# Side-chain substitutions in a minibinder against a Leviviricetes coat protein

The target was a coat protein from Leviviricetes.

Target sequence: MAFADPQSVTINAVVTSLPRTSAGTNGGAFGTADGITKLSVSHAYGKRTRRSARIDFQKIAADTYNPTLNVKSSMSAYIVVDIPVTGFTITEQKYIVDALTLYLSASSGARTTQLLGGEV

Starting binder sequence: SLLLAVLSATLPGDEGSAYVFLFVFASNDDDDLERADRIFDELYDEYDETDGDEEALAEFMEKLRERMRE

Computed backbone of the complex, before any changes:
Amino acid sequence: MAFADPQSVTINAVVTSLPRTSAGTNGGAFGTADGITKLSVSHAYGKRTRRSARIDFQKIAADTYNPTLNVKSSMSAYIVVDIPVTGFTITEQKYIVDALTLYLSASSGARTTQLLGGEV
Amino acid sequence: SLLLAVLSATLPGDEGSAYVFLFVFASNDDDDLERADRIFDELYDEYDETDGDEEALAEFMEKLRERMRE
Repeated sequence: MAFADPQSVTINAVVTSLPRTSAGTNGGAFGTADGITKLSVSHAYGKRTRRSARIDFQKIAADTYNPTLNVKSSMSAYIVVDIPVTGFTITEQKYIVDALTLYLSASSGARTTQLLGGEV
Repeated sequence: SLLLAVLSATLPGDEGSAYVFLFVFASNDDDDLERADRIFDELYDEYDETDGDEEALAEFMEKLRERMRE
């Protein structure tokens, strides 16, 4: 089974459809034709297993010192699951992933806001 | 390029611990995201070779922060 085509993400209440752009054995990517929004999934198998889901987003804004120029800025948010080869079922792995995502999204994302503000 | 935030959760187990990380990263340059990916993969591979050593994980995080500021 593969991730569906298309995927979608919501950024600042804007839902964006992300058609598939690549597929391979250990990775797949989805994104808008203009490259502004991307979603990627990947796997790596070594002594441990790494699984990643990633959103990339681009922003274009006027340069602070010369407002006739534009500056392109990019952001990435990754969730990375780093697990031993054995010892946890998929269900157990999902428990800890769900715990982190719920912690960040609860209370209108207040903990995410604290984290991005540099709070410890 | 800049690593803006890291948050993690840990589940200890008999065969070693499972970790879930959130990384948030920003850049003003298209090439920096590809460079950031290469740096991440290189540092993770060094950590992976230790099969989850806790001191190696701490080194991975510290090196990631340092290399991302370059």

All structures and effects on binding were computed rather than measured.

1. The first mutant combined Leu33Phe, Phe40Tyr and Tyr47Thr in the binder's first helix. Leu33 had rested on target Ser74 and Phe40 on target Arg50, while Tyr47 hydrogen-bonded to target Arg48 and Asp82. The prediction was much weaker binding than that of the starting design, which remained the parent. Both new rings gained contacts, but Thr47 made no lasting ones, and binder Tyr44 also lost its bond to target Asp82. Disruption of this polar network probably outweighed the gains.

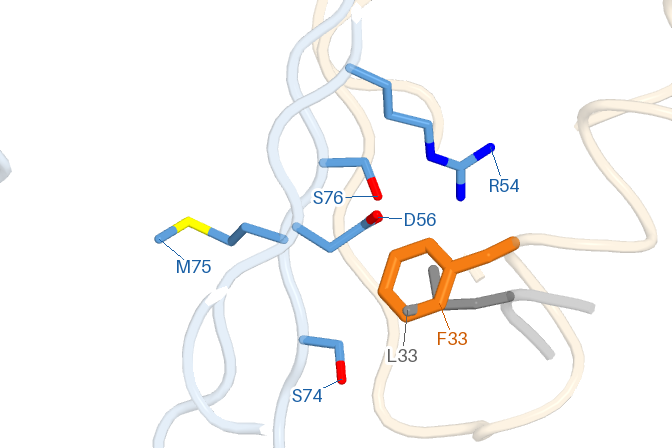
Leu33Phe near target Ser74, Met75 and Ser76, with the old side chain gray, the new one orange and target residues blue. In every panel, a dashed line is a polar contact in that particular model; some don't hold up in repeat predictions, and the text doesn't count them.

2. Tyr19Phe and Phe23His altered the binder's second strand, whose backbone paired with a target strand. Tyr19 had lain against target Asp82, and Phe23 against target Tyr78 and Val80. Affinity was estimated to be far below the parent's. Phe19 kept the old contacts, while His23 left Val80 and hydrogen-bonded to Tyr78. The backbone pairing survived, and these small changes did not readily explain so large a loss.

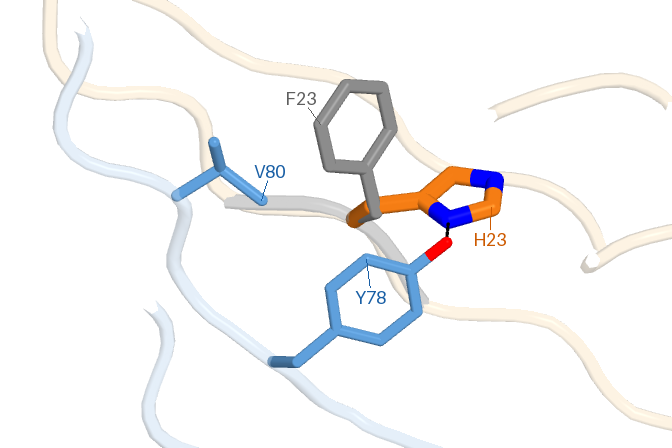
Phe23His with target Tyr78 and Val80.

3. Tyr19His, Phe23Met and Phe25Gln changed the same two sites and a third, where Phe25 had only backbone hydrogen bonds to target Ser76. Predicted binding improved, and this mutant became the parent. His19 added a hydrogen bond to target Asp82, Gln25 added one to target Ser76, and Met23 still lay against target Tyr78. Polar side chains plausibly suited these polar partners better than the large rings had, although no single substitution could be credited.

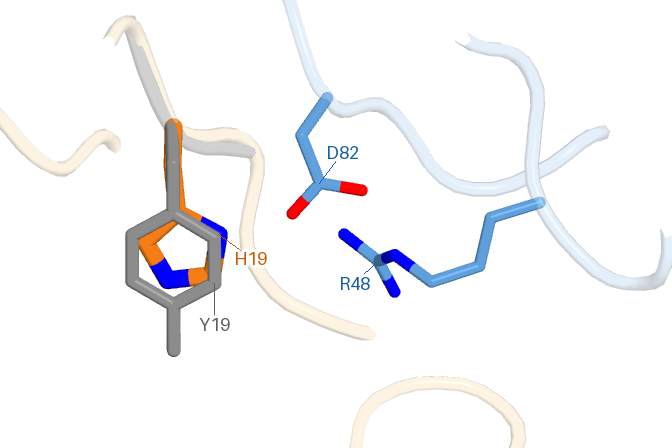
Tyr19His with target Arg48 and Asp82.

4. Pro12Gly replaced a loop residue that grazed target Phe88, and Asp37Ser replaced a helix residue that formed a salt bridge with target Arg54. The model estimated that the pair diminished binding, so the parent was kept. Ser37 still hydrogen-bonded to Arg54, but without the attraction of opposite charges. Glycine may also have loosened the loop, where binder Glu15 lost a hydrogen bond to target Thr86.

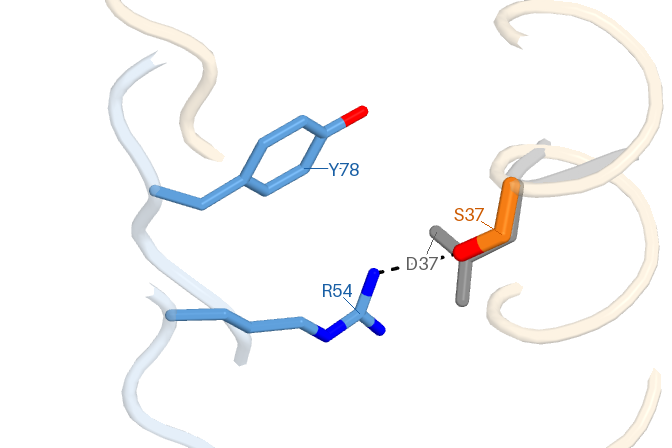
Asp37Ser with target Arg54 and Tyr78.

5. Leu11Gln was paired with Glu34Ala. Leu11, in the binder's first strand, had packed against target Phe88 and Ile96, whereas Glu34 had no persistent partner on the target. The mutant was expected to bind more weakly than the parent. Gln11 hydrogen-bonded to the backbone of target Thr86 but left Ile96, and contacts shifted along the strand. An amide was probably a poor replacement for leucine on this hydrophobic patch.

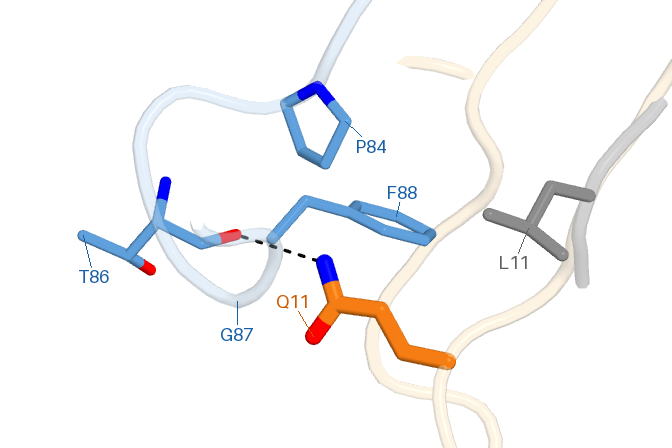
Leu11Gln near target Pro84, Thr86, Gly87 and Phe88, with the old binder superposed on the new pose.

6. The next substitutions were Leu22Val, Asp48Glu and Asp51Tyr. Leu22 had brushed target Leu100, Leu104 and their neighbors, Asp48 had hydrogen-bonded to the backbone of target Lys47 and Arg48, and Asp51 had touched that lysine. They produced much weaker binding in the prediction. Val22 settled against the two leucines, Glu48 kept only the Arg48 bond, and Tyr51 moved onto target Asp82. Binder His19 lost its side-chain bond to Asp82, suggesting that the new ring disturbed this site.

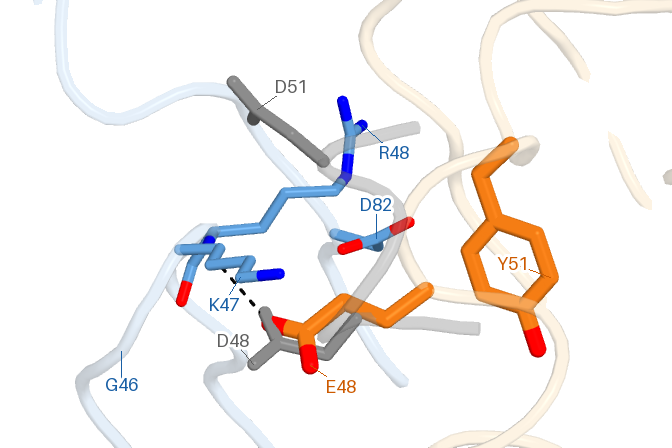
Asp48Glu and Asp51Tyr with target Gly46, Lys47, Arg48 and Asp82.

7. Ala9Val and Asn28Phe enlarged a strand residue lying on target Ile96 and a loop residue lying on target Val71. This mutant was predicted to bind on a par with the parent, and it was not carried forward. Val9 additionally reached target Leu100, and Phe28 reached target Ser73. Both sites apparently had room for more bulk, but the extra contact brought no clear benefit.

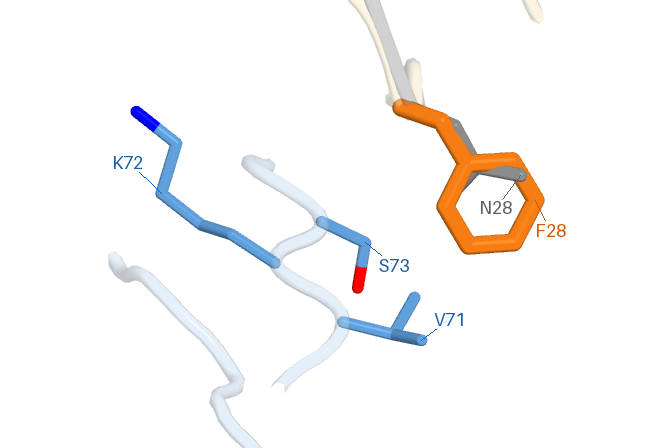
Asn28Phe with target Val71, Lys72 and Ser73.

8. Met23Ser and Asn28Glu changed the residues that packed against target Tyr78 and Val71, respectively. Estimated affinity was lower than the parent's. Ser23 retained both backbone pairing and contact with Tyr78, and Glu28 touched target Ser73 as well as Val71. Serine may have covered the tyrosine ring less well than methionine, but the contacts offered no clear explanation.

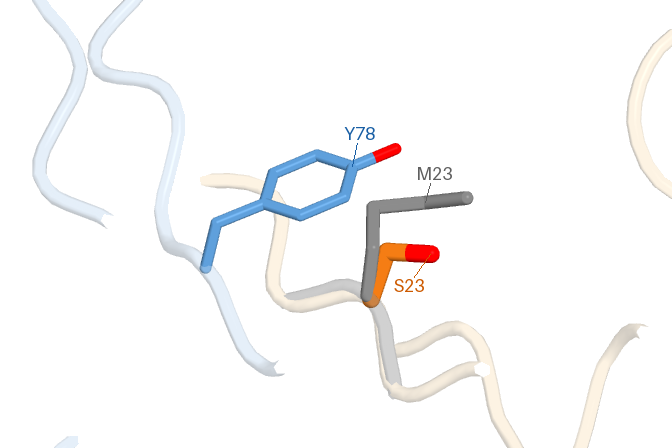
Met23Ser with target Tyr78.

9. Ala5Ser, Asp48Asn and Gly52Pro were made together. Ala5 had touched target Leu115, Asp48 had bonded to the backbone of target Lys47 and Arg48, and Gly52 had only skimmed that arginine. Predicted binding suffered. Ser5 gained a hydrogen bond to the Leu115 backbone, while Asn48 and Pro52 lay against Arg48 without bonding to it. Binder His19 again lost its side-chain bond to target Asp82, so rearrangement of this region may have been responsible.

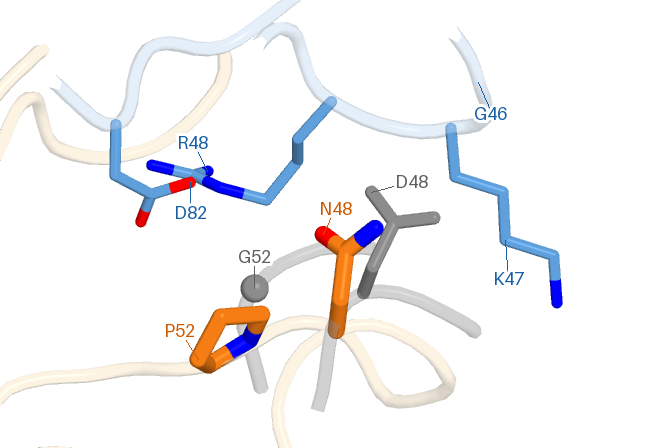
Asp48Asn and Gly52Pro with target Gly46, Lys47, Arg48 and Asp82.

10. Gly13Trp and Val20Tyr introduced two large rings. Gly13 had lain in a loop at the edge of target Phe88, and Val20 had nestled against Ile96, Val97 and Leu100 of a target helix. The model indicated greatly diminished binding. Trp13 packed against Phe88, while Tyr20 exchanged Val97 for target Ile79. Binder Leu7 and Ala9 each lost a hydrophobic contact, as might happen if the tyrosine were too large for its pocket.

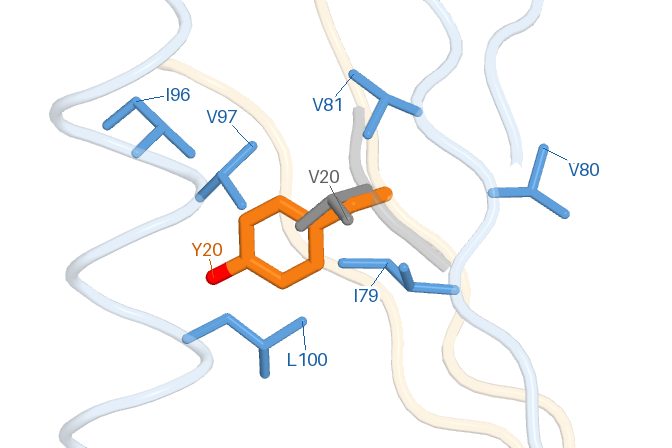
Val20Tyr among target Ile79, Val80, Val81, Ile96, Val97 and Leu100.

11. This mutant carried His19Glu, Gln25Arg and Glu49Pro. His19 and Gln25 had hydrogen-bonded to target Asp82 and Ser76, and Glu49 had slight contact with target Lys47. The mutant was expected to bind far more weakly than the parent. Glu19 kept only its backbone pairing with the acidic Asp82, and Arg25, though still bonded to Ser76, lay close to target Arg54. Like charges probably repelled at both sites, and proline may have distorted the end of the binder's helix.

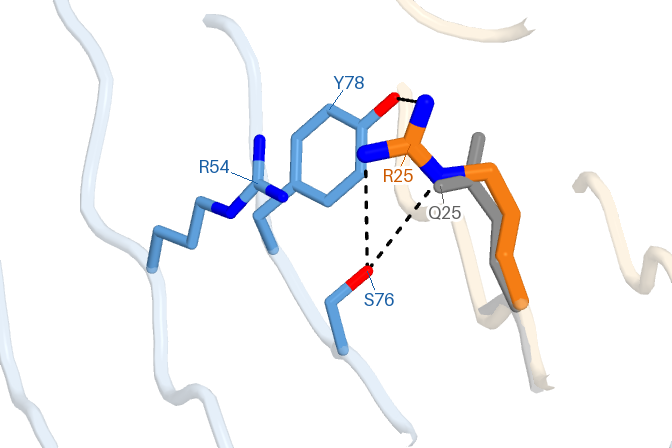
Gln25Arg with target Arg54, Ser76 and Tyr78.

12. Phe40Leu, Glu49Lys and Asp51Thr altered the binder's first helix and the following loop. Phe40 had packed against target Val80, and the two acidic residues had lain beside target Lys47. The computed result was much weaker binding. Leu40 merely grazed target Tyr78, Lys49 found no stable partner, and Thr51 made a backbone hydrogen bond to target Arg48. Losing the ring, removing negative charge near a basic loop and breaking the side-chain bond from binder His19 to target Asp82 could each have contributed.

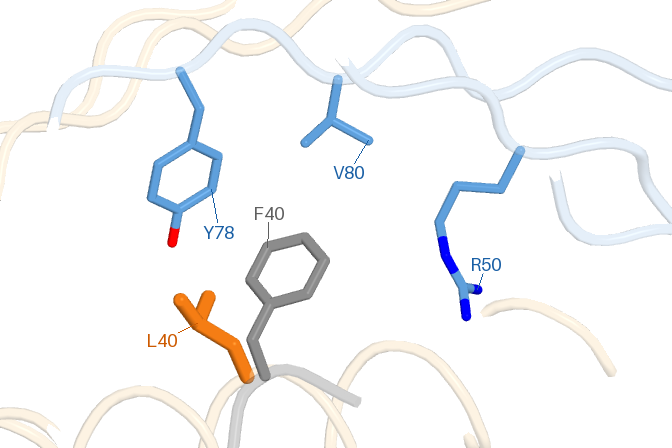
Phe40Leu with target Arg50, Tyr78 and Val80.

13. Phe40Leu was next combined with Leu33Lys, changing the helix residues that had rested on target Val80 and Ser74, respectively. This mutant too was predicted to bind far more weakly than the parent. Lys33 formed a salt bridge with target Asp56 and a hydrogen bond with target Ser76, but approached the like charge of target Arg54. Leu40 again failed to reach Val80. The recurrence suggested that the ring mattered, although Phe40Leu was never tested alone.

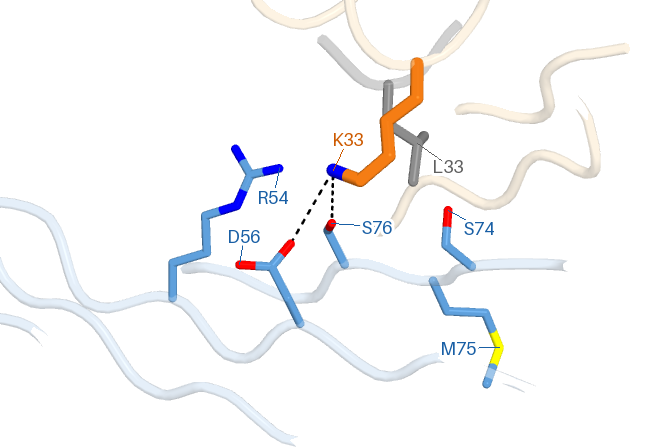
Leu33Lys with target Arg54, Asp56, Ser74, Met75 and Ser76.

14. Ala5Val, Phe21Leu and Asp37Gln followed. Ala5 had touched target Leu115, Phe21 had spanned target Val80 and Asp82, and Asp37 had formed the salt bridge with target Arg54. Affinity was estimated to fall below the parent's. Val5 kept its contact, Leu21 no longer reached Asp82, and Gln37 made only a hydrogen bond to Arg54. As with serine, a neutral residue at position 37 seemed an incomplete substitute for aspartate.

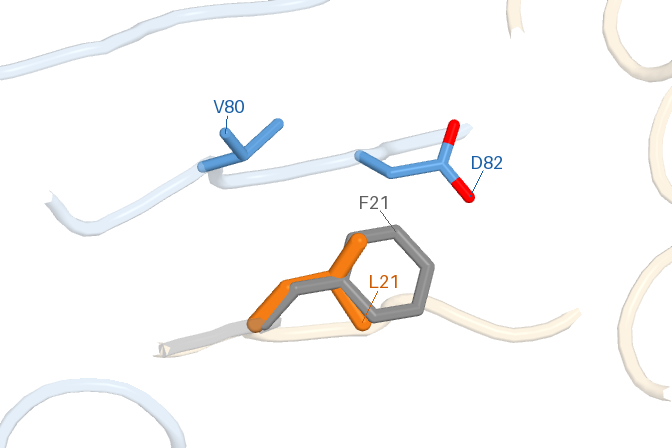
Phe21Leu with target Val80 and Asp82.

15. Leu11Arg, Asp41Ser and Gly52Asn were introduced together. Leu11 had lain on target Phe88 and Ile96, Asp41 had formed a salt bridge with target Arg50, and Gly52 had brushed target Arg48. Predicted binding suffered severely. The complex could not be modelled reliably, so no new contacts could be assigned. Placing a charge on a hydrophobic patch while removing a salt bridge was a plausible cause.

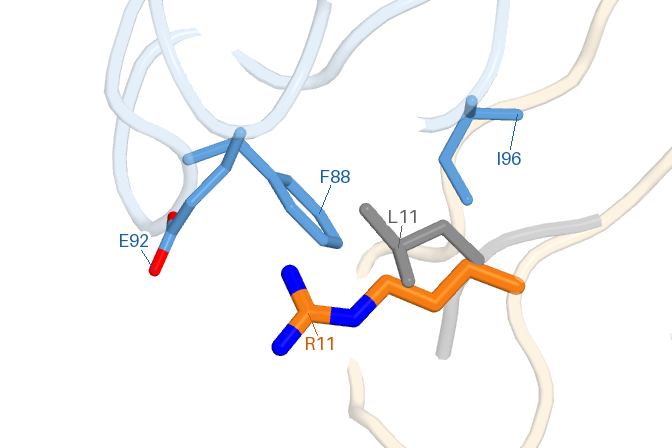
Leu11Arg with target Phe88, Glu92 and Ile96.

16. Leu3Asn and Val6Met changed two residues in the binder's first strand, neither of which had steadily touched the target. The model estimated that they boosted binding, and the mutant became the new parent. Asn3 remained clear of the target, and Met6 only grazed target Leu115. The contacts did not explain the gain, which may have arisen within the binder itself.

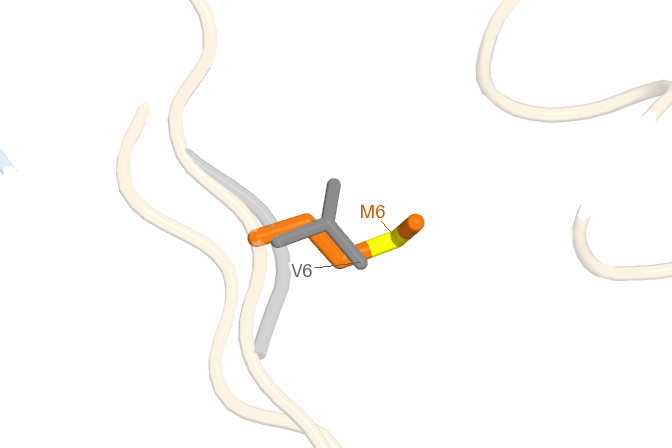
Val6Met, with no target residue close enough to be drawn.

17. Pro12Asn and Leu33Ile replaced residues that had skimmed target Phe88 and packed against target Ser74, respectively. The mutant was expected to bind about as tightly as the parent, which was retained. Asn12 stayed at the margin of Phe88, and Ile33 only lightly touched Ser74 and target Arg54. Neither the proline nor close packing at position 33 appeared essential.

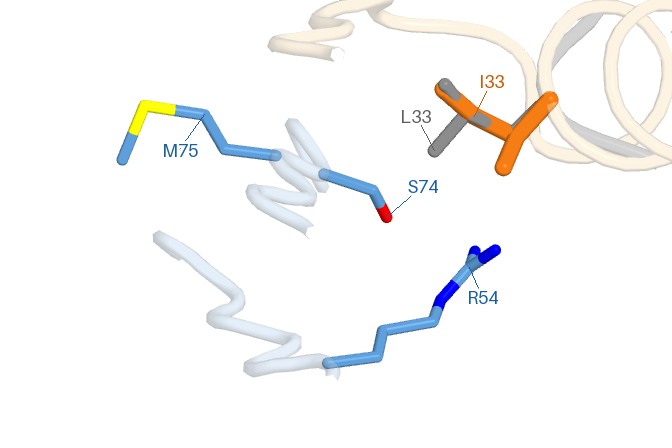
Leu33Ile with target Arg54, Ser74 and Met75.

18. Tyr47His and Asp48Ala altered neighbors near the end of the binder's first helix. Tyr47 had hydrogen-bonded to target Arg48 and Asp82, and Asp48 to the backbone of target Lys47 and Arg48. Computed binding was essentially unaltered, and the parent was kept. Ala48 retained only slight contact, but His47 preserved the Asp82 bond, which threonine had not. Binder Asp51 perhaps compensated, gaining a backbone bond to Arg48 and taking over a salt bridge with Lys47 from binder Glu49.

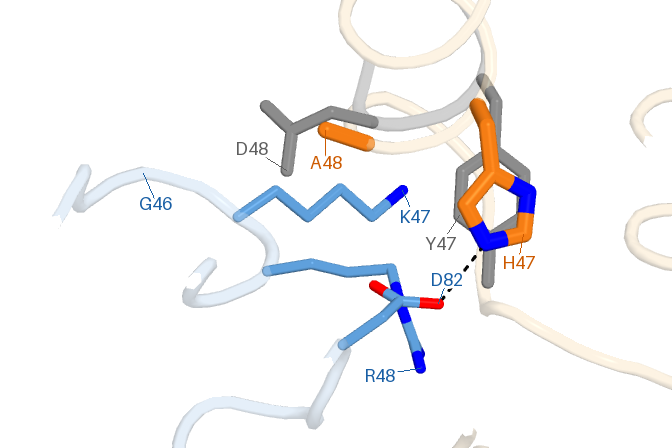
Tyr47His and Asp48Ala with target Gly46, Lys47, Arg48 and Asp82.

19. Ala5Lys, Asp30Glu and Asp48Asn were combined. Ala5 had touched target Leu115, Asp30 had engaged target Lys72 and Ser74, and Asp48 had bonded to the backbone of target Lys47 and Arg48. The mutant was predicted to bind more weakly than the parent. Lys5 also reached target Leu116, Glu30 kept the Lys72 salt bridge but traded Ser74 for target Gln58, and Asn48 kept only the Arg48 bond. Since alanine had been tolerated at position 48, likelier causes were the charge beside two leucines or the renewed loss of the side-chain bond from binder His19 to target Asp82.

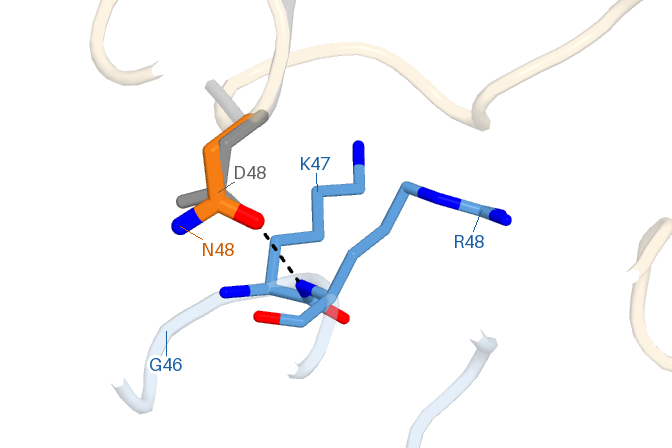
Asp48Asn with target Gly46, Lys47 and Arg48.

The best design was mutant 16, which carried Leu3Asn, Val6Met, Tyr19His, Phe23Met and Phe25Gln. Its interface was modelled with confidence, and it was predicted to bind far better than the starting design.

Final binder sequence: SLNLAMLSATLPGDEGSAHVFLMVQASNDDDDLERADRIFDELYDEYDETDGDEEALAEFMEKLRERMRE

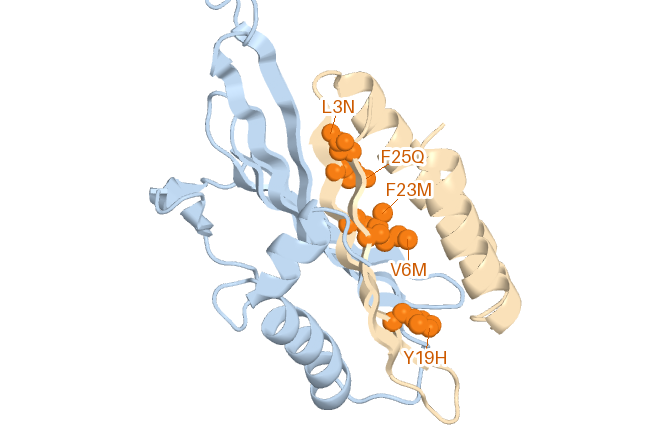
The final complex, with the target pale blue, the binder pale orange and the side chains that differ from the start as orange spheres.

For this target, the predictions favored a binder strand, residues 19 to 27, paired through its backbone with the target strand from Ser74 to Asp82. Along it, the preferred combination placed hydrogen-bonding His19 and Gln25 opposite target Asp82 and Ser76, with Met23 against target Tyr78. They also favored aliphatic side chains at binder positions 5, 7, 9, 11 and 20, covering the hydrophobic surface formed by target Phe88, Ile96, Leu100 and Leu115.

On the binder's helix, the favored residues were aspartates at 30, 37 and 41, facing target Lys72, Arg54 and Arg50, and phenylalanine at 40, which joined Phe21 over target Val80. Tyr44 and either tyrosine or histidine at 47 supplied further hydrogen bonds to target Asp82. Binder positions 12, 28, 33 and 48 accepted some variation.

Because substitutions were always made in groups, the cautions remain inferences. The predictions disfavored polar or charged residues at binder position 11, a bulky ring at 20, leucine at 40, loss of the acid at 37, positive charge near target Arg54, and any change that placed an acid against target Asp82 or broke its hydrogen bonds to the binder.